Target, a mosquito (Culicidae) peptidyl-tRNA hydrolase: MNLLKSVVKAVAGPTKMVLVVRSDLGLKKGKIASQCAHAAVMCYVRSASVNESMLKRWLVQGQPKIVVKVDDLEGMERIAELAAEKKVVAEIVRDAGRTQVQSGTETVLGLGPDSAEVIDSLAGHLKLM

Starting binder, a nanobody: QVQLQESGGGLVQAGGSLRLSCTTSGRTSDIRSISWFRQAPGEEREFVGAIFLRSGRTYYADSVKGRFTISRDNAKNTFYLQMNSLKTEDTAVYYCAALVRYTDITDISSYRYWGQGTQVTVSS

Structure prediction before any mutation:
């Protein structure tokens, strides 16, 4: 069983999901964690509908996720636009307004899951959180 | 809650030009892109091009690149499709559609809000 999963992983190439956090909001660690979790769930749900084969590859590979930061909303939305052009799942989390940010504030962009190559073309230049 | 209305369709000779309009109303603050699709008789709707409202960036299907241009007039909530060097294969009903979530801009299932369509006929 593990050998078959390893063979599929090597042939299909690596996958990942990237969670892009706005560094300009000054979110505390707990909020970042919860918003990233929300983005990951939204990406999962969307991918199950529109990219099920890629989702299954990512699940088999252990659901690799990377958290990165972007300077502001303009930078985050530019990446989301590029993802839409490349047909990569992109989900924006909006905060419910229970903490220091205004209700509806766009906090995290989730990308994928997709091939690591495609994800890197969108967000590979961003620094890790 | 978003309404879209196309206008400007008509009959034009091959090699000619035509400009379509898409007027938006209702809850337009959620719109991420305005896109154009077209449908020839017996065919499925196909993507023509899109404009992203925040950045102003445009994206076009290969079949229309260099001939079609999308632009925006914010004062009237109106979007234009300028069609130049028209060919008979451009004959179709043209639809504008609104994208409210970042997703595949070329897939008709990504779009919740559509106009009624305007006929463009390119004669040889």
């Amino acid at each position: 069983m593990n050998l078959l999963k390893s063979v599929v992983k090597a042939v299909a190439g690596p996958t990942k999901m990237v969670l892009v956090v706005r560094s300009d909001l000054g979110l505390k660690k707990g909020k970042i964690a919860s918003q990233c979790a929300h983005a990951a769930v939204m990406c999962y749900v969307r991918s199950a509908s529109v990219n099920e084969s890629m989702l299954k590859r990512w699940l088999v590979q252990g659901q690799p996720k990377i958290v990165v930061k972007v300077d502001d909303l303009e930078g985050m939305e530019r990446i989301a636009e590029l993802a839409a052009e490349k047909k990569v799942v992109a989900e924006i989390v909006r905060d419910a307004g229970r903490t220091q940010v205004q209700s509806g504030t766009e906090t995290v962009l989730g990308l994928g899951p997709d091939s690591a190559e495609v994800i890197d073309s969108l967000a590979g230049h961003l620094k890790l959180m | 809650q978003v309404q879209l209305q196309e206008s400007g369709g008509g009959l034009v000779q091959a090699g000619g030009s035509l400009r379509l309009s898409c007027t938006t109303s209702g809850r337009t603050s959620d719109i991420r892109s305005i896109s154009w699709f077209r449908q020839a008789p017996g065919e499925e709707r196909e993507f023509v091009g899109a404009i992203f409202l925040r950045s102003g960036r445009t994206y076009y299907a290969d079949s229309v690149k260099g001939r079609f241009t999308i632009s925006r007039d914010n004062a009237k909530n109106t979007f234009y499709l300028q069609m130049n060097s028209l060919k008979t294969e451009d004959t179709a009903v043209y639809y504008c559609a609104a994208l409210v979530r970042y997703t595949d801009i070329t897939d008709i299932s990504s779009y919740r809000y559509w106009g009624q369509g305007t006929q463009v006929t390119v004669s040889s």

The site centres on a target helix where the acidic E77, E81 and E85 surround the small A80 and A84. Nearby lie R46 on another helix, E91, I92 and R94 on a strand, and K87 and E106 in loops. Numbering is sequential along each chain and follows no antibody scheme. All structures and binding outcomes here are computed predictions, not measurements.

## Round 1: position 52

The first change is F to H at position 52, in CDR2, where the phenyl ring rests against the target's E81, A84 and E85. The resulting complex is predicted to be looser than with the starting design, which remains the current lead. H52 touches only E81, although the binder's Y59 gains a hydrogen bond to E85. The smaller, more polar ring probably covers the helix less well.

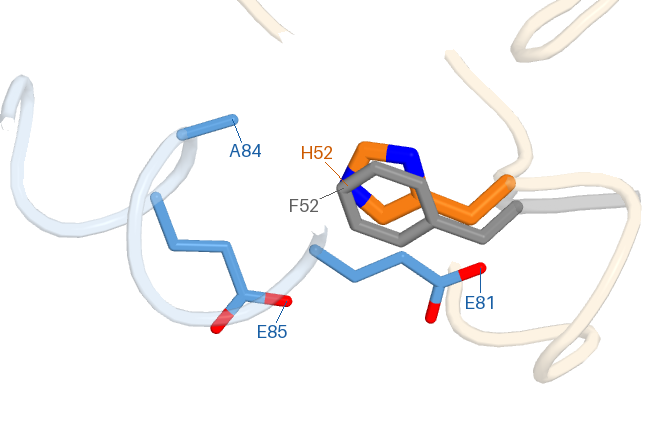
F to H at position 52, with the old side chain gray, the new one orange and target residues E81, A84 and E85 blue. The close-ups each come from a single predicted structure, whose polar contacts are dashed; a bond that most other predictions lack is treated as absent in the text.

## Round 2: positions 57 and 101

R to Y at position 57 (CDR2) accompanies R to T at position 101 (CDR3). R57 forms a salt bridge with the target's E85, while R101 bridges to E91 and lies against R46. The predicted effect on binding is strongly detrimental. No reliable pose emerges; losing both salt bridges is a plausible cause, but neither change can be singled out.

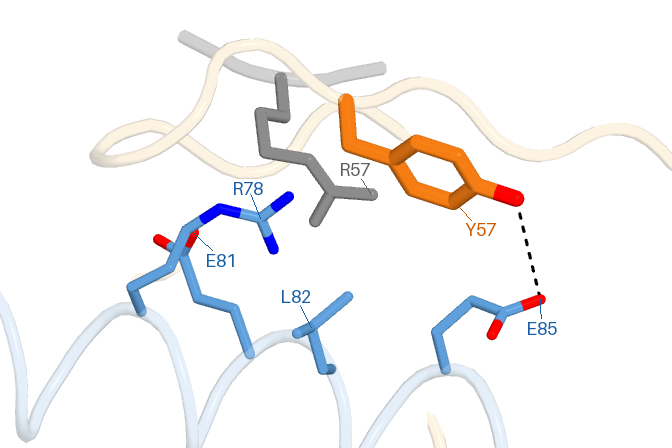
R to Y at position 57, with target residues R78, E81, L82 and E85.

## Round 3: positions 54 and 107

This round pairs R to S at position 54 (CDR2) with D to A at position 107 (CDR3). R54 touches the target's L73 and forms a salt bridge with E77; D107 has no stable contact. Predicted binding strength grows greatly, and the variant becomes the current lead.

S54 hydrogen-bonds to E77, the binder's S55 gains a backbone hydrogen bond to E81, and its T103 gains a hydrogen bond to R46. Serine may let CDR2 settle closer to the helix, or alanine may reshape CDR3; their contributions cannot be separated.

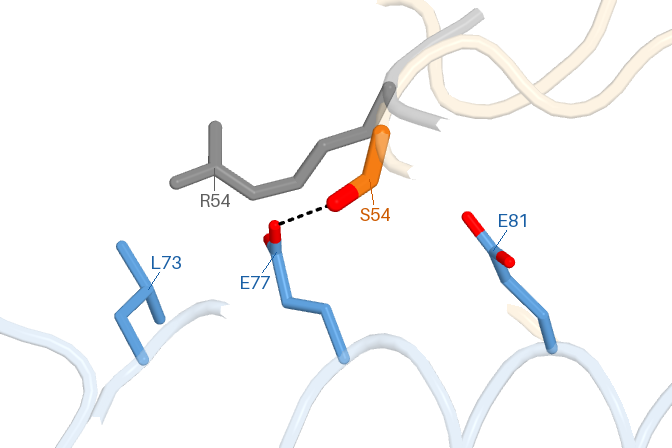
R to S at position 54, with target residues L73, E77 and E81.

## Round 4: position 104

D to S at position 104 alters a CDR3 residue that lies against the target's K87. Predicted affinity stands far below that of the current lead. S104 still touches K87, but the binder's R101 stops leaning on the target's R46, and T103 loses its hydrogen bond there. Aspartate's charge may complement the lysine and help position the loop.

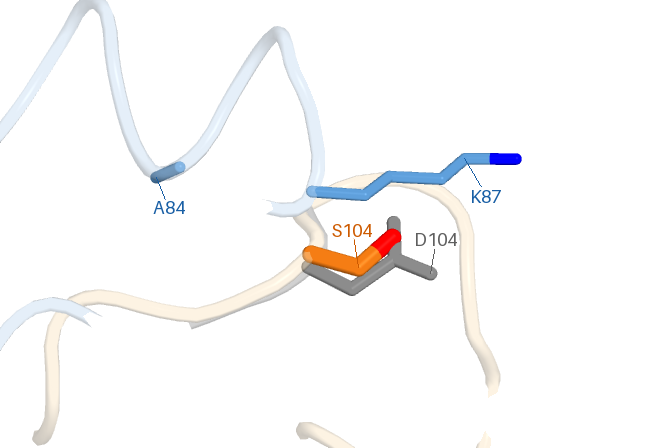
D to S at position 104, with target residues A84 and K87.

## Round 5: position 103

T to R at position 103 replaces the CDR3 threonine that hydrogen-bonds to the target's R46. The modelled complex is likely tighter than with the current lead, and the change is carried forward. R103 lies along R46 and forms a salt bridge with E91. This apparently outweighs the like charges and the loss of two contacts, from the binder's R101 to R46 and from its R57 to E85.

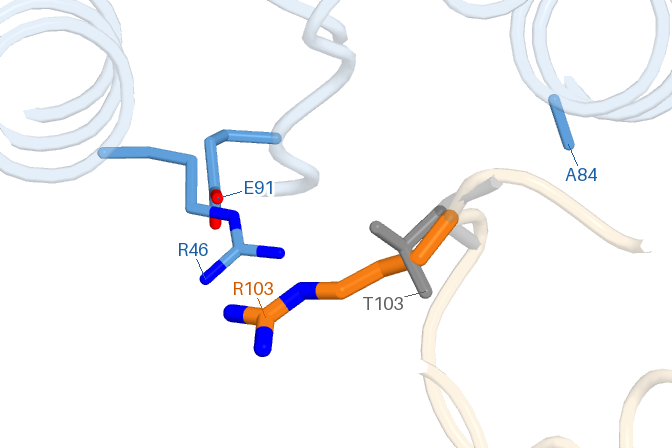
T to R at position 103, with target residues R46, A84 and E91.

## Round 6: position 104

D to V at position 104 replaces an aspartate that now forms a salt bridge with the target's K87. The computed effect on binding is very unfavorable. Valine touches K87 but cannot pair with its charge, and the binder's T106 loses its hydrogen bond to that lysine. Both polar losses probably contribute.

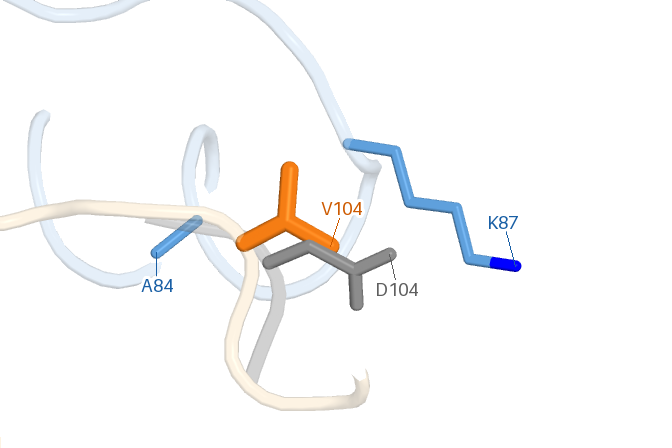
D to V at position 104, with target residues A84 and K87.

## Round 7: position 104

D to L at position 104 puts a longer hydrophobic side chain in place of the same partner of K87. Predicted binding strength shrinks sharply. Leucine also touches the lysine while forfeiting the salt bridge and the T106 hydrogen bond, suggesting that nonpolar bulk cannot substitute for charge.

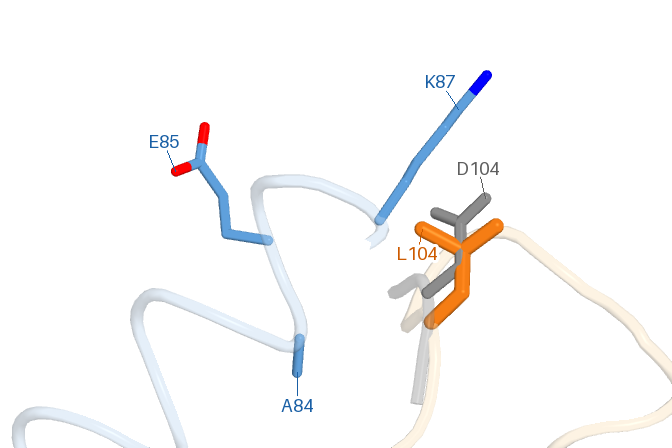
D to L at position 104, with target residues A84, E85 and K87.

## Round 8: position 32

R to Y at position 32 alters CDR1, where arginine bridges to the target's E77 and E106 while sitting near the like-charged R94. Expected affinity falls below that of the current lead. Y32 hydrogen-bonds to R94, the binder's R57 gains salt bridges to E81 and E85, and its Y102 reaches A84. These gains seemingly fail to repay the two bridges lost.

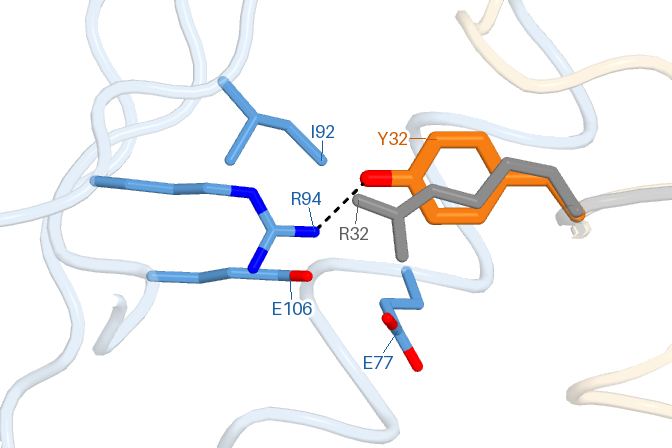
R to Y at position 32, with target residues E77, I92, R94 and E106.

## Round 9: position 33

S to A at position 33 changes a CDR1 residue with no lasting target contact. The complex is predicted to be tighter, and this variant becomes the current lead. A33 makes no stable contact either, but the binder's S54 gains a backbone hydrogen bond to E81. Its R57 leaves the target's R78 and recovers the E85 salt bridge, while I105 loses touch with E85. The benefit is presumably indirect, perhaps through loop conformation.

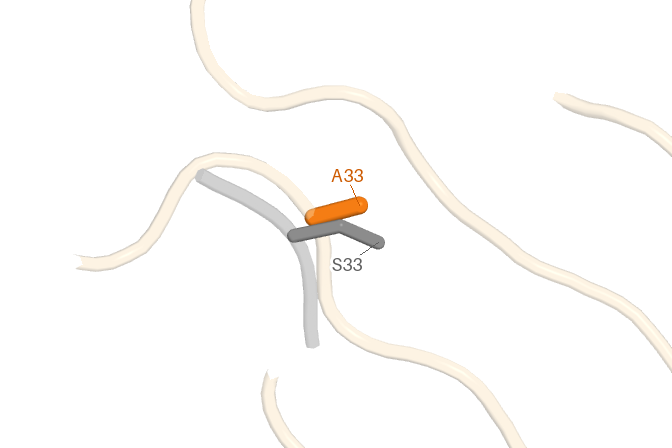
S to A at position 33, with no target residue close enough to draw.

## Round 10: positions 55 and 101

S to E at position 55 (CDR2) comes with R to W at position 101. S55 hydrogen-bonds to the target's E81 through backbone and side chain, whereas R101 now only grazes E91. The modelled effect on binding is severely detrimental.

E55 forms a salt bridge with the target's R78 in place of the bonds to E81, and W101 finds no steady partner. The binder's F52 loses A84, and S54 loses its hydrogen bond to E77. An added acid may unsettle CDR2 on this acidic helix, though tryptophan could share the blame.

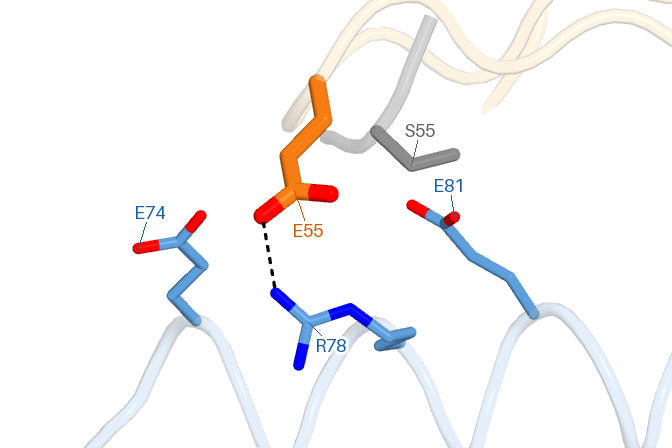
S to E at position 55, with target residues E74, R78 and E81.

## Round 11: position 52

F to Y at position 52 adds a hydroxyl to the ring covering the target's E81 and A84. Computed binding strength drops steeply. Y52 hydrogen-bonds to E85 and the backbone of E81, but neither it nor the binder's I105 still packs against A84. As with histidine, a more polar ring seems to sacrifice a useful nonpolar contact.

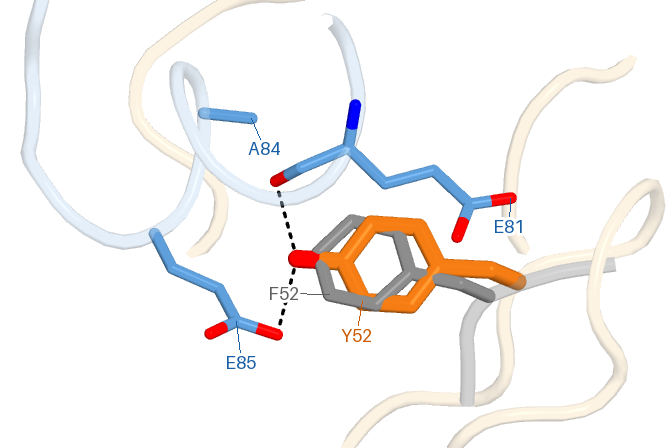
F to Y at position 52, with target residues E81, A84 and E85.

## Round 12: positions 57 and 102

R to M at position 57 is combined with Y to V at position 102 (CDR3). R57 bridges to the target's E85, and Y102 lies across A80, E81 and I92. Predicted affinity stands far below that of the current lead. The binder cannot be placed with confidence, so the cause could be the lost charge, the lost ring or both.

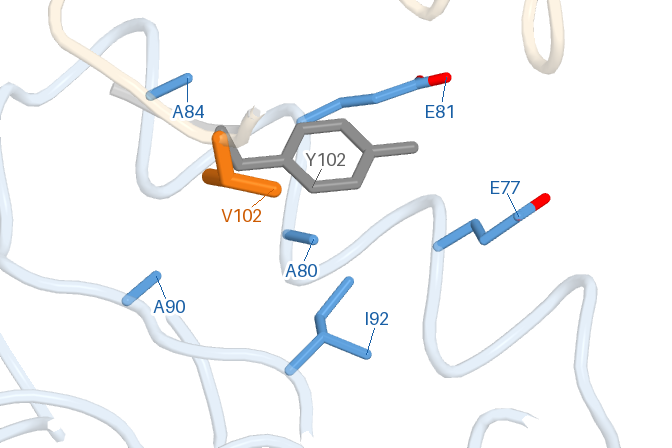
Y to V at position 102, with target residues including A80, E81 and I92.

## Round 13: positions 102 and 106

Y to H at position 102 joins T to Y at position 106, both in CDR3. Y102 covers the target's A80, E81 and I92, and T106 hydrogen-bonds to K87. The complex is predicted to be about as tight as with the current lead, which is retained.

H102 keeps A80 and E81, gives up I92 and hydrogen-bonds to E77. Y106 touches K87 and hydrogen-bonds to E85. The gains may offset the losses, which include the salt bridges of the binder's R57 and D104.

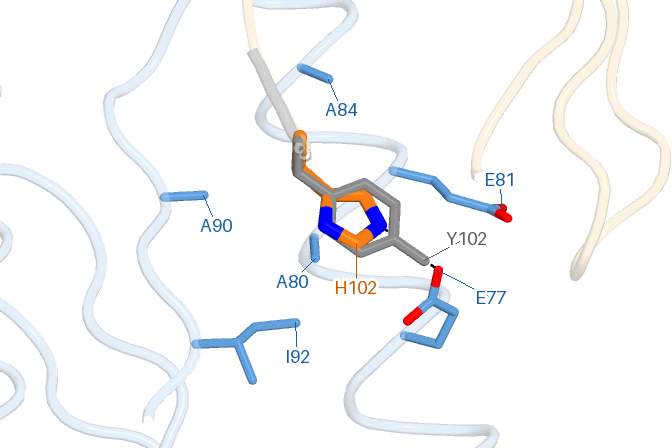
Y to H at position 102, with target residues including E77, A80, E81 and I92.

## Round 14: position 105

I to R at position 105 replaces a CDR3 residue that rests on the target's A84 and shares a backbone-to-backbone hydrogen bond with it. The predicted effect on binding is highly unfavorable. There is no dependable pose to inspect, but a long, charged side chain probably fits poorly against this small nonpolar patch.

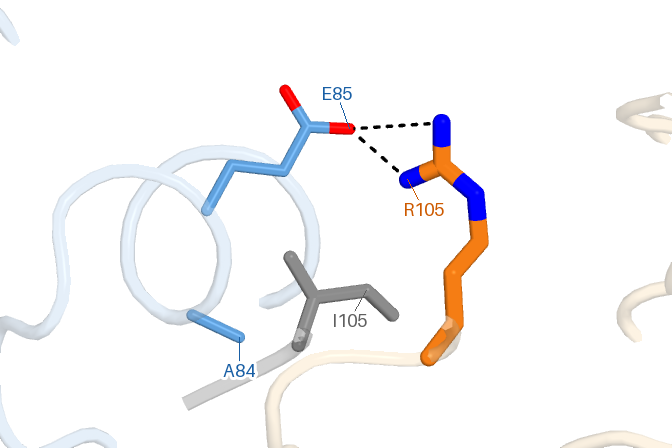
I to R at position 105, with target residues A84 and E85.

## Round 15: position 102

Y to N at position 102 substitutes a small amide for the ring over the target's A80, E81 and I92. Expected binding strength shrinks greatly, and the binder's placement becomes uncertain. Because this change is made alone, it suggests that the ring's broad contact matters.

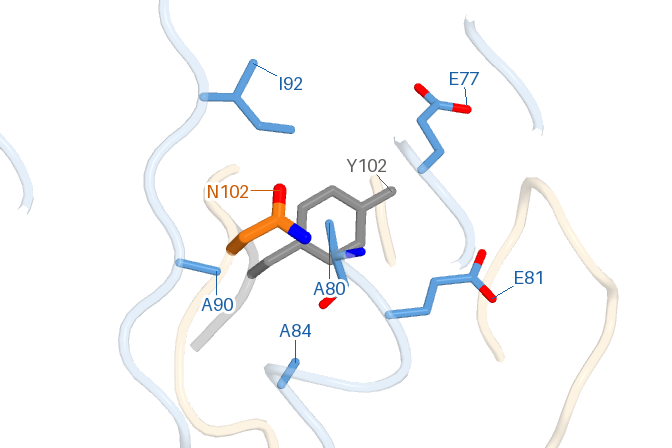
Y to N at position 102, with target residues including A80, E81 and I92.

## The resulting design and the target's preferences

The best design overall comes from round 9: QVQLQESGGGLVQAGGSLRLSCTTSGRTSDIRAISWFRQAPGEEREFVGAIFLSSGRTYYADSVKGRFTISRDNAKNTFYLQMNSLKTEDTAVYYCAALVRYRDITAISSYRYWGQGTQVTVSS

It carries S to A at position 33, R to S at position 54, T to R at position 103 and D to A at position 107. Its interface is confidently modelled, and its predicted binding is far stronger than that of the starting nanobody.

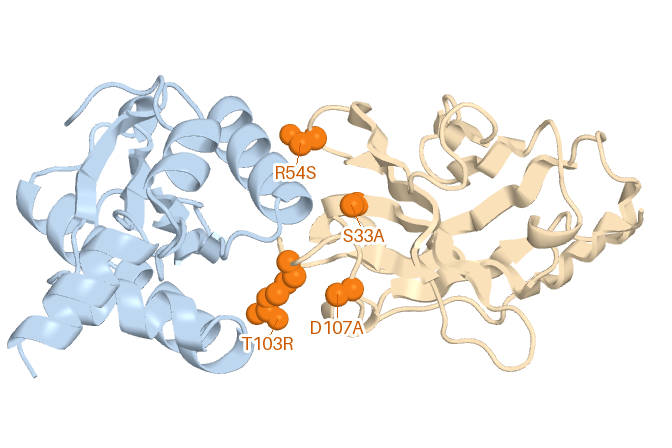
The final complex, with the target pale blue, the binder pale orange and side chains that differ from the start as orange spheres.

The predictions favor a binder that covers the target's A80, A84 and I92 with phenylalanine at position 52, a ring at 102 and isoleucine at 105. Tyrosine serves at 102, while histidine appears tolerable in the one pairing tried.

Around this core, they favor small hydrogen-bonding residues at 54 and 55 facing E77 and E81, aspartate at 104 for K87, and arginines at 32 near E106 and at 103 beside R46 and E91. Arginine at 57 complements E85, although positions 54, 55 and 57 are only ever changed alongside another. Alanine at 33 seems to help without touching the target.

The predictions argue against more polar rings at 52, uncharged replacements at 104, small side chains at 102 and arginine at 105. New hydrogen bonds or salt bridges appear to be a poor trade when they cost the packing on A84.